Mutating an antibody Fv against an SCP2 domain-containing protein

The target is an SCP2 domain-containing protein from Advenella, or possibly one domain of it: MLSDEDIIAVWPARLADREHLVWKGRHLKTSFLFALGERRYLVAIREGQMHVRAASTIVMPQWDFALRADEHVWHAFFQPVPPPEYHDLLAMMKCRRLIIEGNIYAFMSHLLFFKALFTLLRSTEK

The starting Fv, with its heavy (H:) and light (L:) chains each numbered sequentially, is: VH: EVQLEESGGGLVTPGGSLRLSCAASGYTFSDYHMSWVRQTPEKRLEWVAFIRSIRGRTSYPDTVKGRFTISRDDAKNTLYLQMSSLQSEDTAMYYCTRTKYLAMDYWGRGTTLTVSS VL: QAVVTQESALTTSPGETVTLTCRSSTGAITLQEAVNWVQEKPDHLFTGLIGATVKRFAGVPVRFSGSLIGGKAALTITGAQTEDEAIYFCALTTNGRYVFGGGTKLTVL

Computed backbone of the complex, before any changes:
Amino acid sequence: MLSDEDIIAVWPARLADREHLVWKGRHLKTSFLFALGERRYLVAIREGQMHVRAASTIVMPQWDFALRADEHVWHAFFQPVPPPEYHDLLAMMKCRRLIIEGNIYAFMSHLLFFKALFTLLRSTEK
Amino acid sequence: EVQLEESGGGLVTPGGSLRLSCAASGYTFSDYHMSWVRQTPEKRLEWVAFIRSIRGRTSYPDTVKGRFTISRDDAKNTLYLQMSSLQSEDTAMYYCTRTKYLAMDYWGRGTTLTVSS
Amino acid sequence: QAVVTQESALTTSPGETVTLTCRSSTGAITLQEAVNWVQEKPDHLFTGLIGATVKRFAGVPVRFSGSLIGGKAALTITGAQTEDEAIYFCALTTNGRYVFGGGTKLTVL
């Protein structure tokens, strides 16, 4: 079960350690909603780095696109060894466990960056 | 095991120059950002330089910018700090550090710089 | 530039829980600032304890934990040991810059 500390503090720090990933995202300028059921976070990506805020702390939050799933779906995805069909963002979308909505151009044009970004929250990451 | 060994400290007169070295072992040096941190005689810690693992981008506090240059040689697993225009307030124990989670997880034993007339 | 303030000294006993704090002159510390904690033992032995506010580094005993409490960063030692007698520094990362506190001398009697 991911905490606010994991999502807001640890996740950006792990990205900062991963220079190859920072480089892959260097031209991104986007924001998205990360929703684990009712828990919602605004994630901004600029110059390969990320900044995360709890959406509840923002008046009238806005984003380019949203990634939404129930908390148990994300819990399965973030296991060290995820179950089949929970192992990949696209696999979860095809099975309708993960919903993407909004202006998805940045997500689709940098898909490998976003896939790697989300793996940084798995418990096997140091 | 991760080991960081600083060398090159000594006594320098004001306005002088000195280069510190740090030999790293026990990990893949090229995968990690590195920093120099100093401890003053008053026991205060001050960050003095940061260098990224790839492409070598650097950053410095205003107190040393323009006078200190951090560099790395990934083939030799070595971190450097070139210091010039040294002042008495640069007197400190200088530590080589490995950066993880925007923090310093491993530290060397330090090398002493004394700037005195 | 921000000034980071820590207790100058604290005393505890083996088995007790003790919390060291770290405060910023610019306002409450939030999860937006990366907080780290470093331990200094005699003969200039520095060891990183906590990065990213809450993350223990490998080999750091589980009795050490990092958190935010009431707008301050906190290092909690649950069940202090005699070998925990040391100086503890916090550091804040602000816009790619590091600012250290003055350090807390922890005595374990």

All structures and binding effects described here come from computation, and none has been measured.

Round 1. The first mutations are H:H33N, L:Q32N and L:K55R. In CDR-H1, H:His33 hydrogen-bonds to the backbone of target Ala16 and packs against target Glu19. L:Gln32 in CDR-L1 hydrogen-bonds to the target's His51 and Val52 backbone, while L:Lys55 in CDR-L2 lies near the like-charged target Arg14. Predicted affinity is lower. H:Asn33 hydrogen-bonds to Glu19 but gives up Ala16, and L:Asn32 loses the His51 hydrogen bond. L:Arg55 gains a salt bridge to target Glu125 yet remains close to Arg14. The shorter side chains may cost more than this bridge returns, and the starting sequence remains the working design.

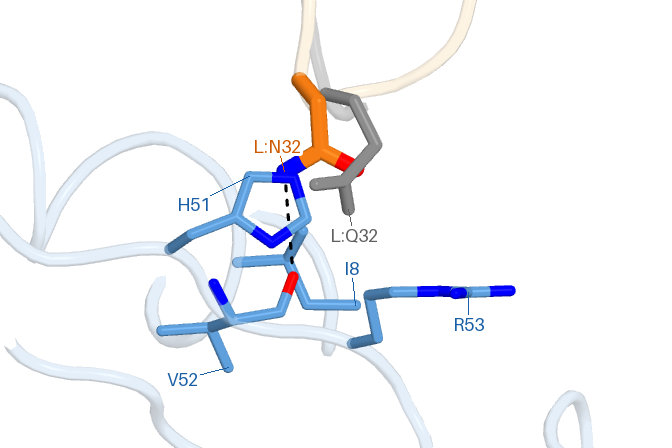
L:Q32N near target Ile8, His51, Val52 and Arg53, with the old side chain in gray, the new one in orange and target residues in blue. These views use one predicted model apiece and draw its polar contacts as dashes; the text counts only contacts that most of the models share.

Round 2. H:R52E reverses the charge of a CDR-H2 arginine that packs against target Glu19 and forms a salt bridge with it. Predicted affinity is essentially unchanged. H:Glu52 now faces a like charge and H:His33 stops packing against Glu19, but H:Arg55 takes over the salt bridge, which may offset those costs. The mutation is not kept.

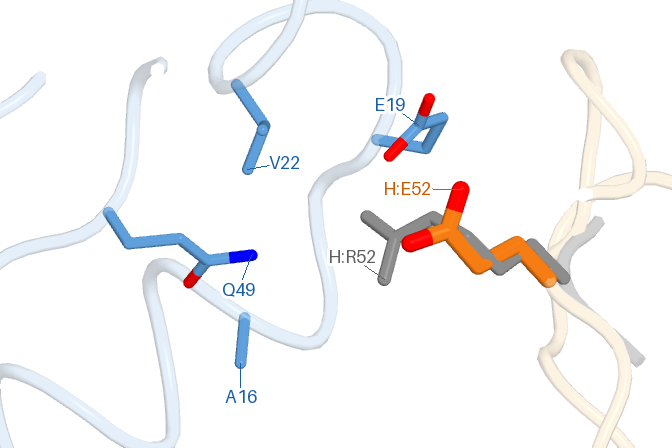
H:R52E with target Ala16, Glu19, Val22 and Gln49.

Round 3. H:K100E is paired with L:K55Y. H:Lys100 in CDR-H3 only grazes target Asp17 and Lys126, and L:Lys55 sits near target Arg14. The pair is predicted to destabilize the complex severely, and no reliable binding mode emerges. A glutamate beside Asp17 could be repulsive, but the tyrosine may also contribute. Both are discarded.

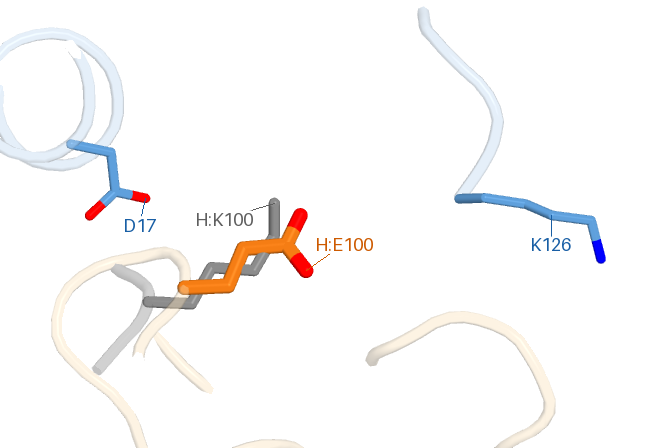
H:K100E with target Asp17 and Lys126.

Round 4. H:R52N replaces the arginine that bridges to target Glu19 with a small, neutral amide. This is predicted to boost binding. H:Asn52 hydrogen-bonds to Glu19, while the salt bridge and the packing of H:His33 against that residue disappear. The contacts do not readily explain the gain, though they suggest that this position need not be charged. The variant becomes the working design.

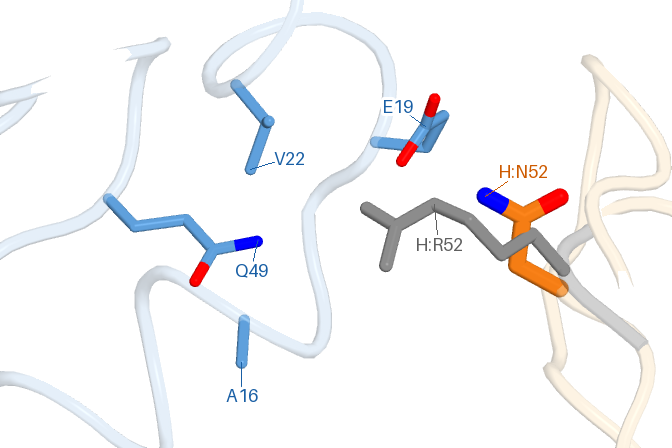
H:R52N with target Ala16, Glu19, Val22 and Gln49.

Round 5. H:H33K and H:K100R are introduced together. In the working design, H:His33 hydrogen-bonds to the backbone of target Ala16, and H:Lys100 to that of the target's terminal Lys126. The modelled interface improves. Both backbone bonds survive, H:Lys33 adds packing and a salt bridge with target Glu19, and H:Tyr101 gains a hydrogen bond to target Arg14. Long, positive side chains plausibly suit the acidic patch formed by Asp17 and Glu19, although neither mutation can be credited alone. Both are carried forward.

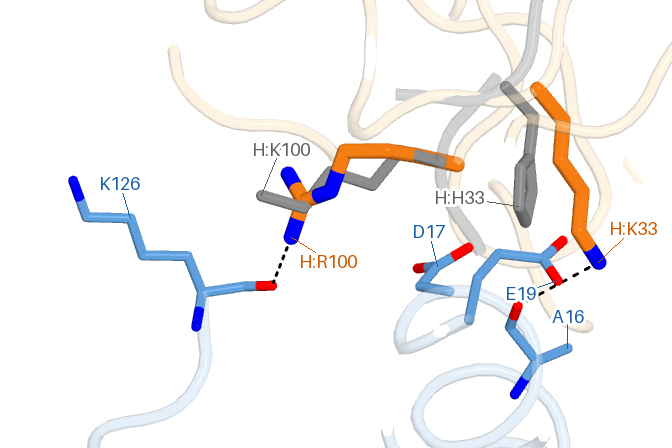
H:H33K and H:K100R with target Ala16, Asp17, Glu19 and Lys126.

Round 6. H:K33T and H:R100Y alter the same positions, where the lysine engages target Ala16 and Glu19 and the arginine bonds to the backbone of target Lys126. Predicted affinity is far lower, and the Fv cannot be placed with confidence. Threonine is probably too short to replace the lysine, and the pair removes positive charge beside the acidic patch. The working design keeps H:Lys33 and H:Arg100.

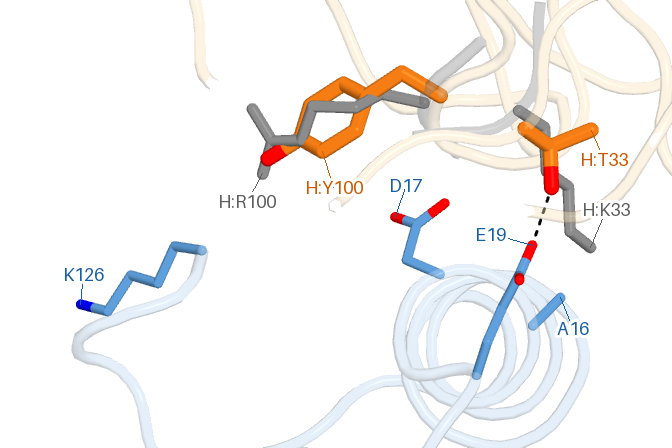
H:K33T and H:R100Y with target Ala16, Asp17, Glu19 and Lys126.

Round 7. H:Y101D changes a CDR-H3 tyrosine that packs against target Val10, Ala13, Arg14 and Lys126. It also hydrogen-bonds to Arg14 and the Lys126 backbone, and its own backbone bonds to target Asp17. The mutation is predicted to diminish binding sharply, leaving no dependable pose. Despite the basic residues nearby, a small carboxylate apparently cannot replace the ring's broad contact surface. The tyrosine stays.

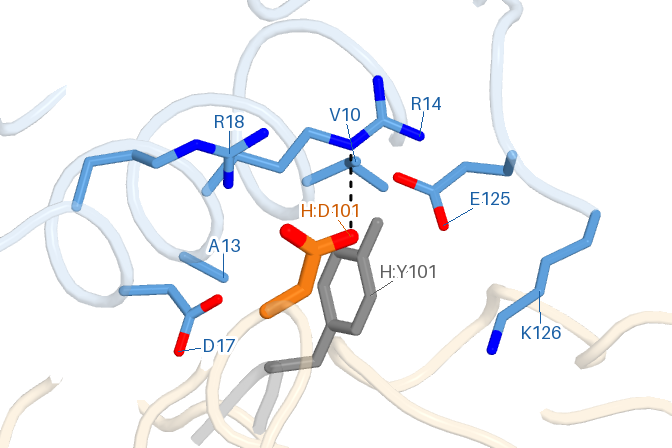
H:Y101D with target Val10, Ala13, Arg14, Asp17 and Lys126.

Round 8. H:Y101Q is combined with L:L31E and L:Q32K. The tyrosine lies against target Ala13, Arg14 and their neighbours. In CDR-L1, L:Leu31 packs against Asp4, Glu5 and Ile8 of the target's N-terminal helix, and L:Gln32 bonds to the backbone of Val52 in a target strand. The modelled interface deteriorates drastically, with no trustworthy arrangement of the partners. Losing the ring may be enough, and a glutamate near Asp4 and Glu5 could add repulsion. None of the mutations is retained.

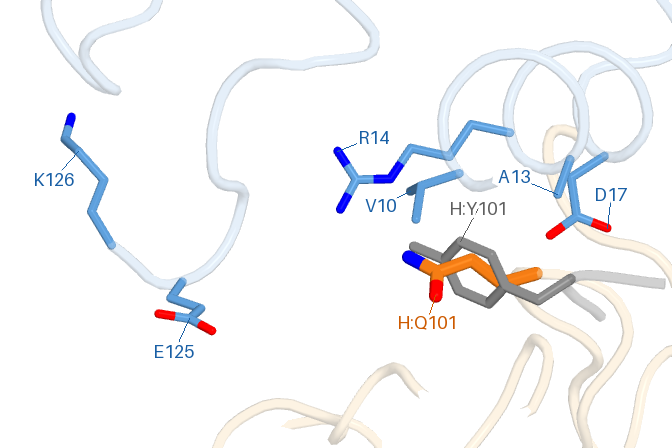
H:Y101Q with target Val10, Ala13, Arg14, Asp17 and Lys126.

Round 9. H:Y101N puts a neutral amide in place of the ring that spans target Val10, Ala13, Arg14 and Lys126. Predicted affinity is again much lower. H:Asn101 keeps only the backbone hydrogen bond to target Asp17. Because asparagine is uncharged, the likely problem at this position is the loss of the tyrosine side chain itself. The variant is set aside.

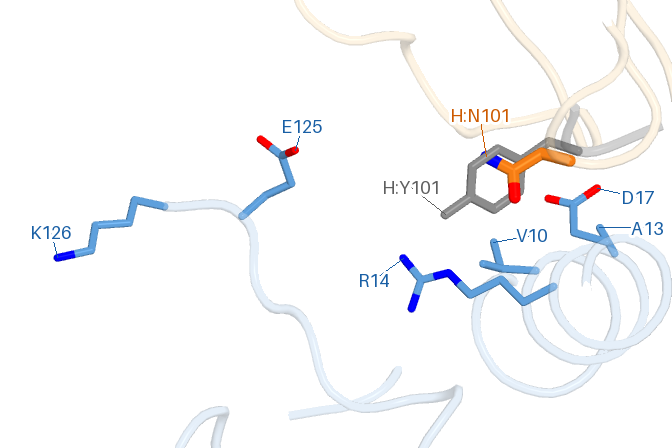
H:Y101N with target Val10, Ala13, Arg14, Asp17 and Lys126.

Round 10. The mutations are H:I54R, H:R55L and L:L31Q. In CDR-H2, H:Ile54 packs against target Glu19 and His20, and H:Arg55 against target Trp23, while L:Leu31 rests on the N-terminal helix. Together they are predicted to destabilize the complex greatly. The Fv adopts a different pose, in which neither new heavy-chain residue keeps a stable contact. L:Gln31 bonds to the backbones of target Ile8 and Val52 and packs against target Pro12. These contacts seem a poor exchange for the lost packing, and the working design is unchanged.

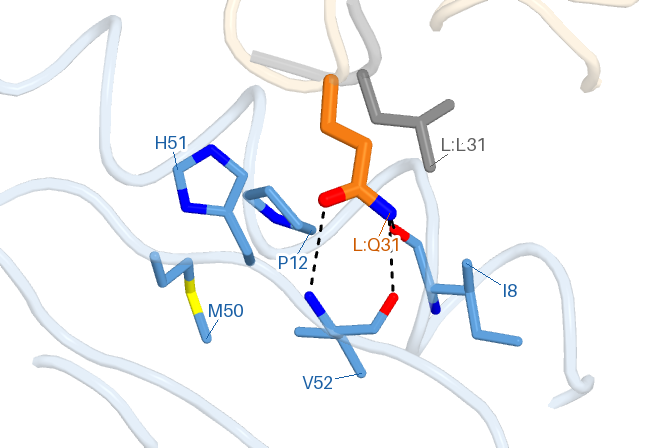
L:L31Q with target Ile8, Pro12, Met50, His51 and Val52, the old binder overlaid on the new pose.

Round 11. H:N52Y and H:S53Q enlarge adjacent CDR-H2 residues. The asparagine now packs against target Glu19, which the serine contacts only marginally. The pair is predicted to diminish binding. Both new side chains pack against Glu19, H:Gln53 bonds to the backbone of target Asp17, and H:Arg57 gains a salt bridge to Glu19. However, H:Lys33 loses both its packing and its bridge there, so the added bulk may crowd out a better arrangement. Neither mutation is adopted.

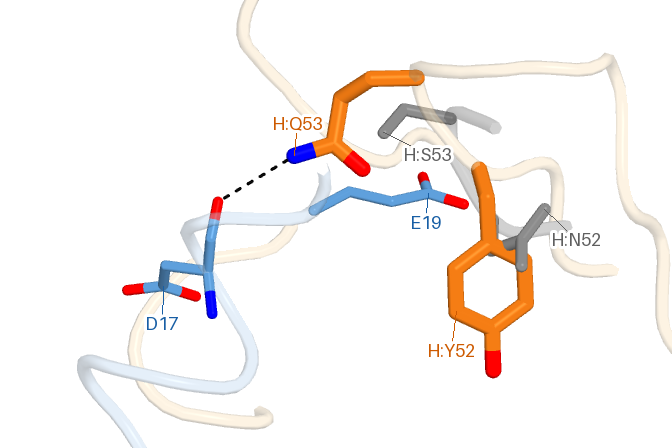
H:S53Q and H:N52Y with target Asp17 and Glu19.

Round 12. H:T99I changes a CDR-H3 threonine that only brushes target Asp17. Predicted affinity stays about level. The isoleucine makes no lasting target contact, consistent with a peripheral position, and the threonine is retained.

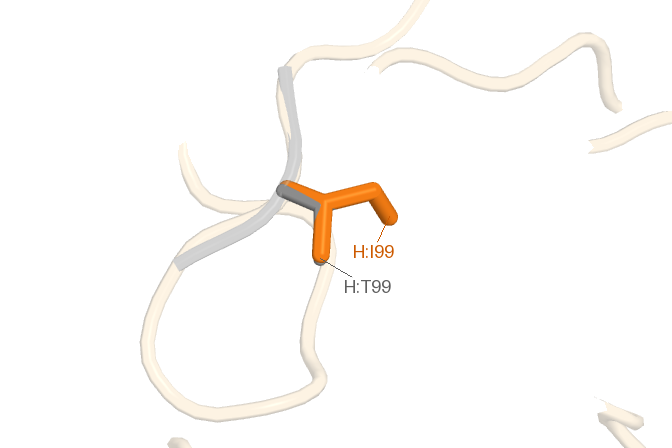
H:T99I, with no target residue near enough to be shown.

Round 13. H:Y101P substitutes proline for the tyrosine that packs around target Arg14 and bonds through its backbone to target Asp17. The modelled interface deteriorates severely, and no credible pose is found. Proline lacks both the aromatic ring and a backbone NH, and it may also distort the loop. The mutation is rejected.

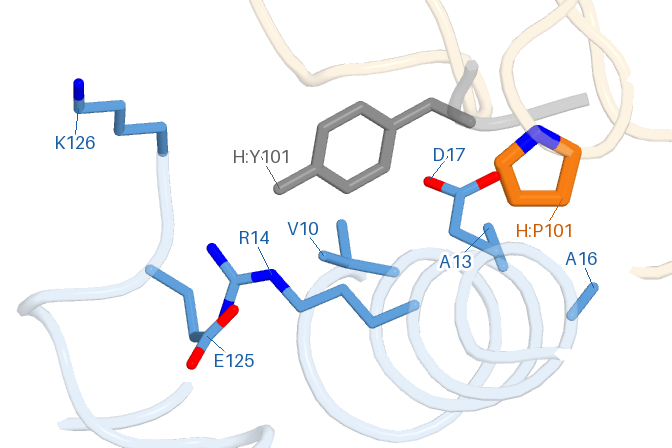
H:Y101P, overlaid on the earlier design's pose, with target Val10, Ala13, Arg14, Asp17 and Lys126.

Round 14. L:L31I exchanges the leucine that packs against target Asp4, Glu5 and Ile8 for its isomer. Predicted affinity is lower. The isoleucine keeps Glu5 and Ile8 but trades Asp4 for target Ala9. Since size and hydrophobicity are nearly the same, its branch nearer the backbone probably fits this helix less well. The leucine remains.

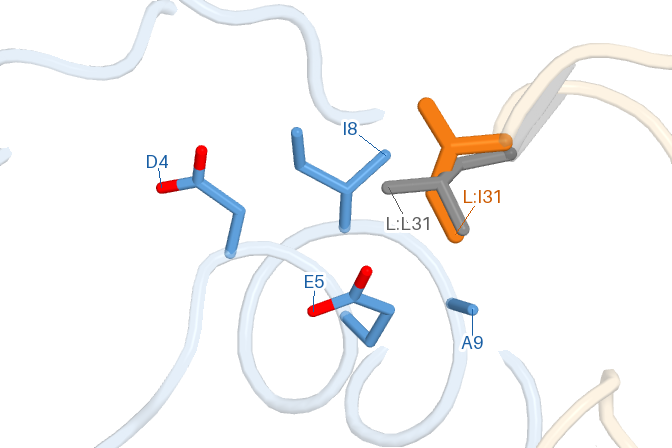
L:L31I with target Asp4, Glu5, Ile8 and Ala9.

Round 15. H:N52R, H:L102F and H:A103G are made together. H:Asn52 packs against target Glu19, H:Leu102 in CDR-H3 packs against target Ala13, and H:Ala103 has no persistent target contact. The combination is predicted to stabilize the complex. H:Phe102 spreads across target Pro12, Ala13 and Ala16, while H:Gly103 stays clear of the target. The restored H:Arg52 forms a salt bridge to Glu19, and the H:Ser53 backbone gains a hydrogen bond to it. H:Lys33 loses its own bridge, and L:Ala52 no longer touches target Val10. Fuller coverage of a nonpolar patch is a plausible benefit, perhaps helped by glycine's flexibility, but no variant isolates it. All three mutations are kept.

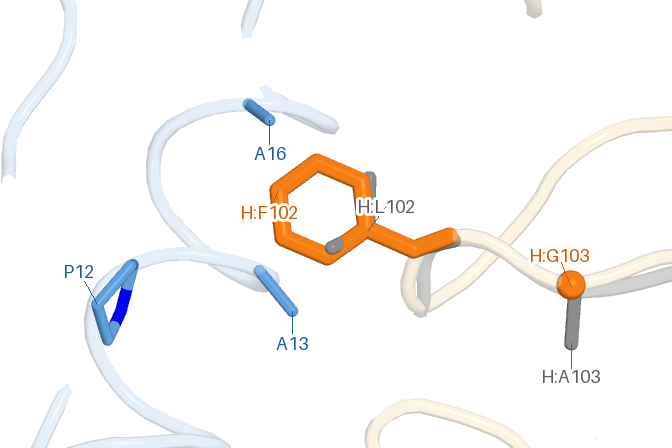
H:L102F and H:A103G with target Pro12, Ala13 and Ala16.

This variant is the best overall, with a confidently modelled interface and far higher predicted affinity than the start. It differs from the starting Fv by H:H33K, H:K100R, H:L102F and H:A103G, and its sequence is: VH: EVQLEESGGGLVTPGGSLRLSCAASGYTFSDYKMSWVRQTPEKRLEWVAFIRSIRGRTSYPDTVKGRFTISRDDAKNTLYLQMSSLQSEDTAMYYCTRTRYFGMDYWGRGTTLTVSS VL: QAVVTQESALTTSPGETVTLTCRSSTGAITLQEAVNWVQEKPDHLFTGLIGATVKRFAGVPVRFSGSLIGGKAALTITGAQTEDEAIYFCALTTNGRYVFGGGTKLTVL

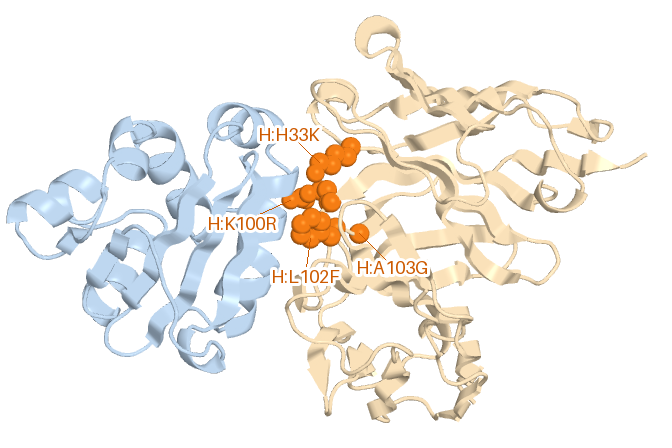
The final complex, with the target in pale blue, the binder in pale orange and side chains that differ from the start as orange spheres.

The predictions favor a binder that covers the target's helical surface from Glu5 to Trp23, with CDR-H3 at the centre. The clearest preference is for H:Tyr101, which packs against target Ala13, Arg14 and Lys126 and adds hydrogen bonds. Every variant with a smaller residue there has much lower predicted affinity. Beside it, the best design lays H:Phe102 over the nonpolar Pro12, Ala13 and Ala16.

The target's acidic patch appears to suit long, basic side chains. In the final model, H:Arg100 bridges to Asp17, H:Arg52 bridges to Glu19, and H:Lys33 reaches the Ala16 backbone. Position H:52 is fairly tolerant, however, and a new salt bridge does not by itself ensure a predicted gain. At the edges, the models support keeping H:Ile54 and H:Arg55 against target His20 and Trp23, L:Leu31 against the N-terminal helix, and L:Gln32 at the Val52 backbone. They argue against replacing H:Tyr101 or branching L:31 nearer its backbone and, on the weaker evidence of combined mutations, against removing positive charge from H:33 and H:100 or adding bulk at both H:52 and H:53.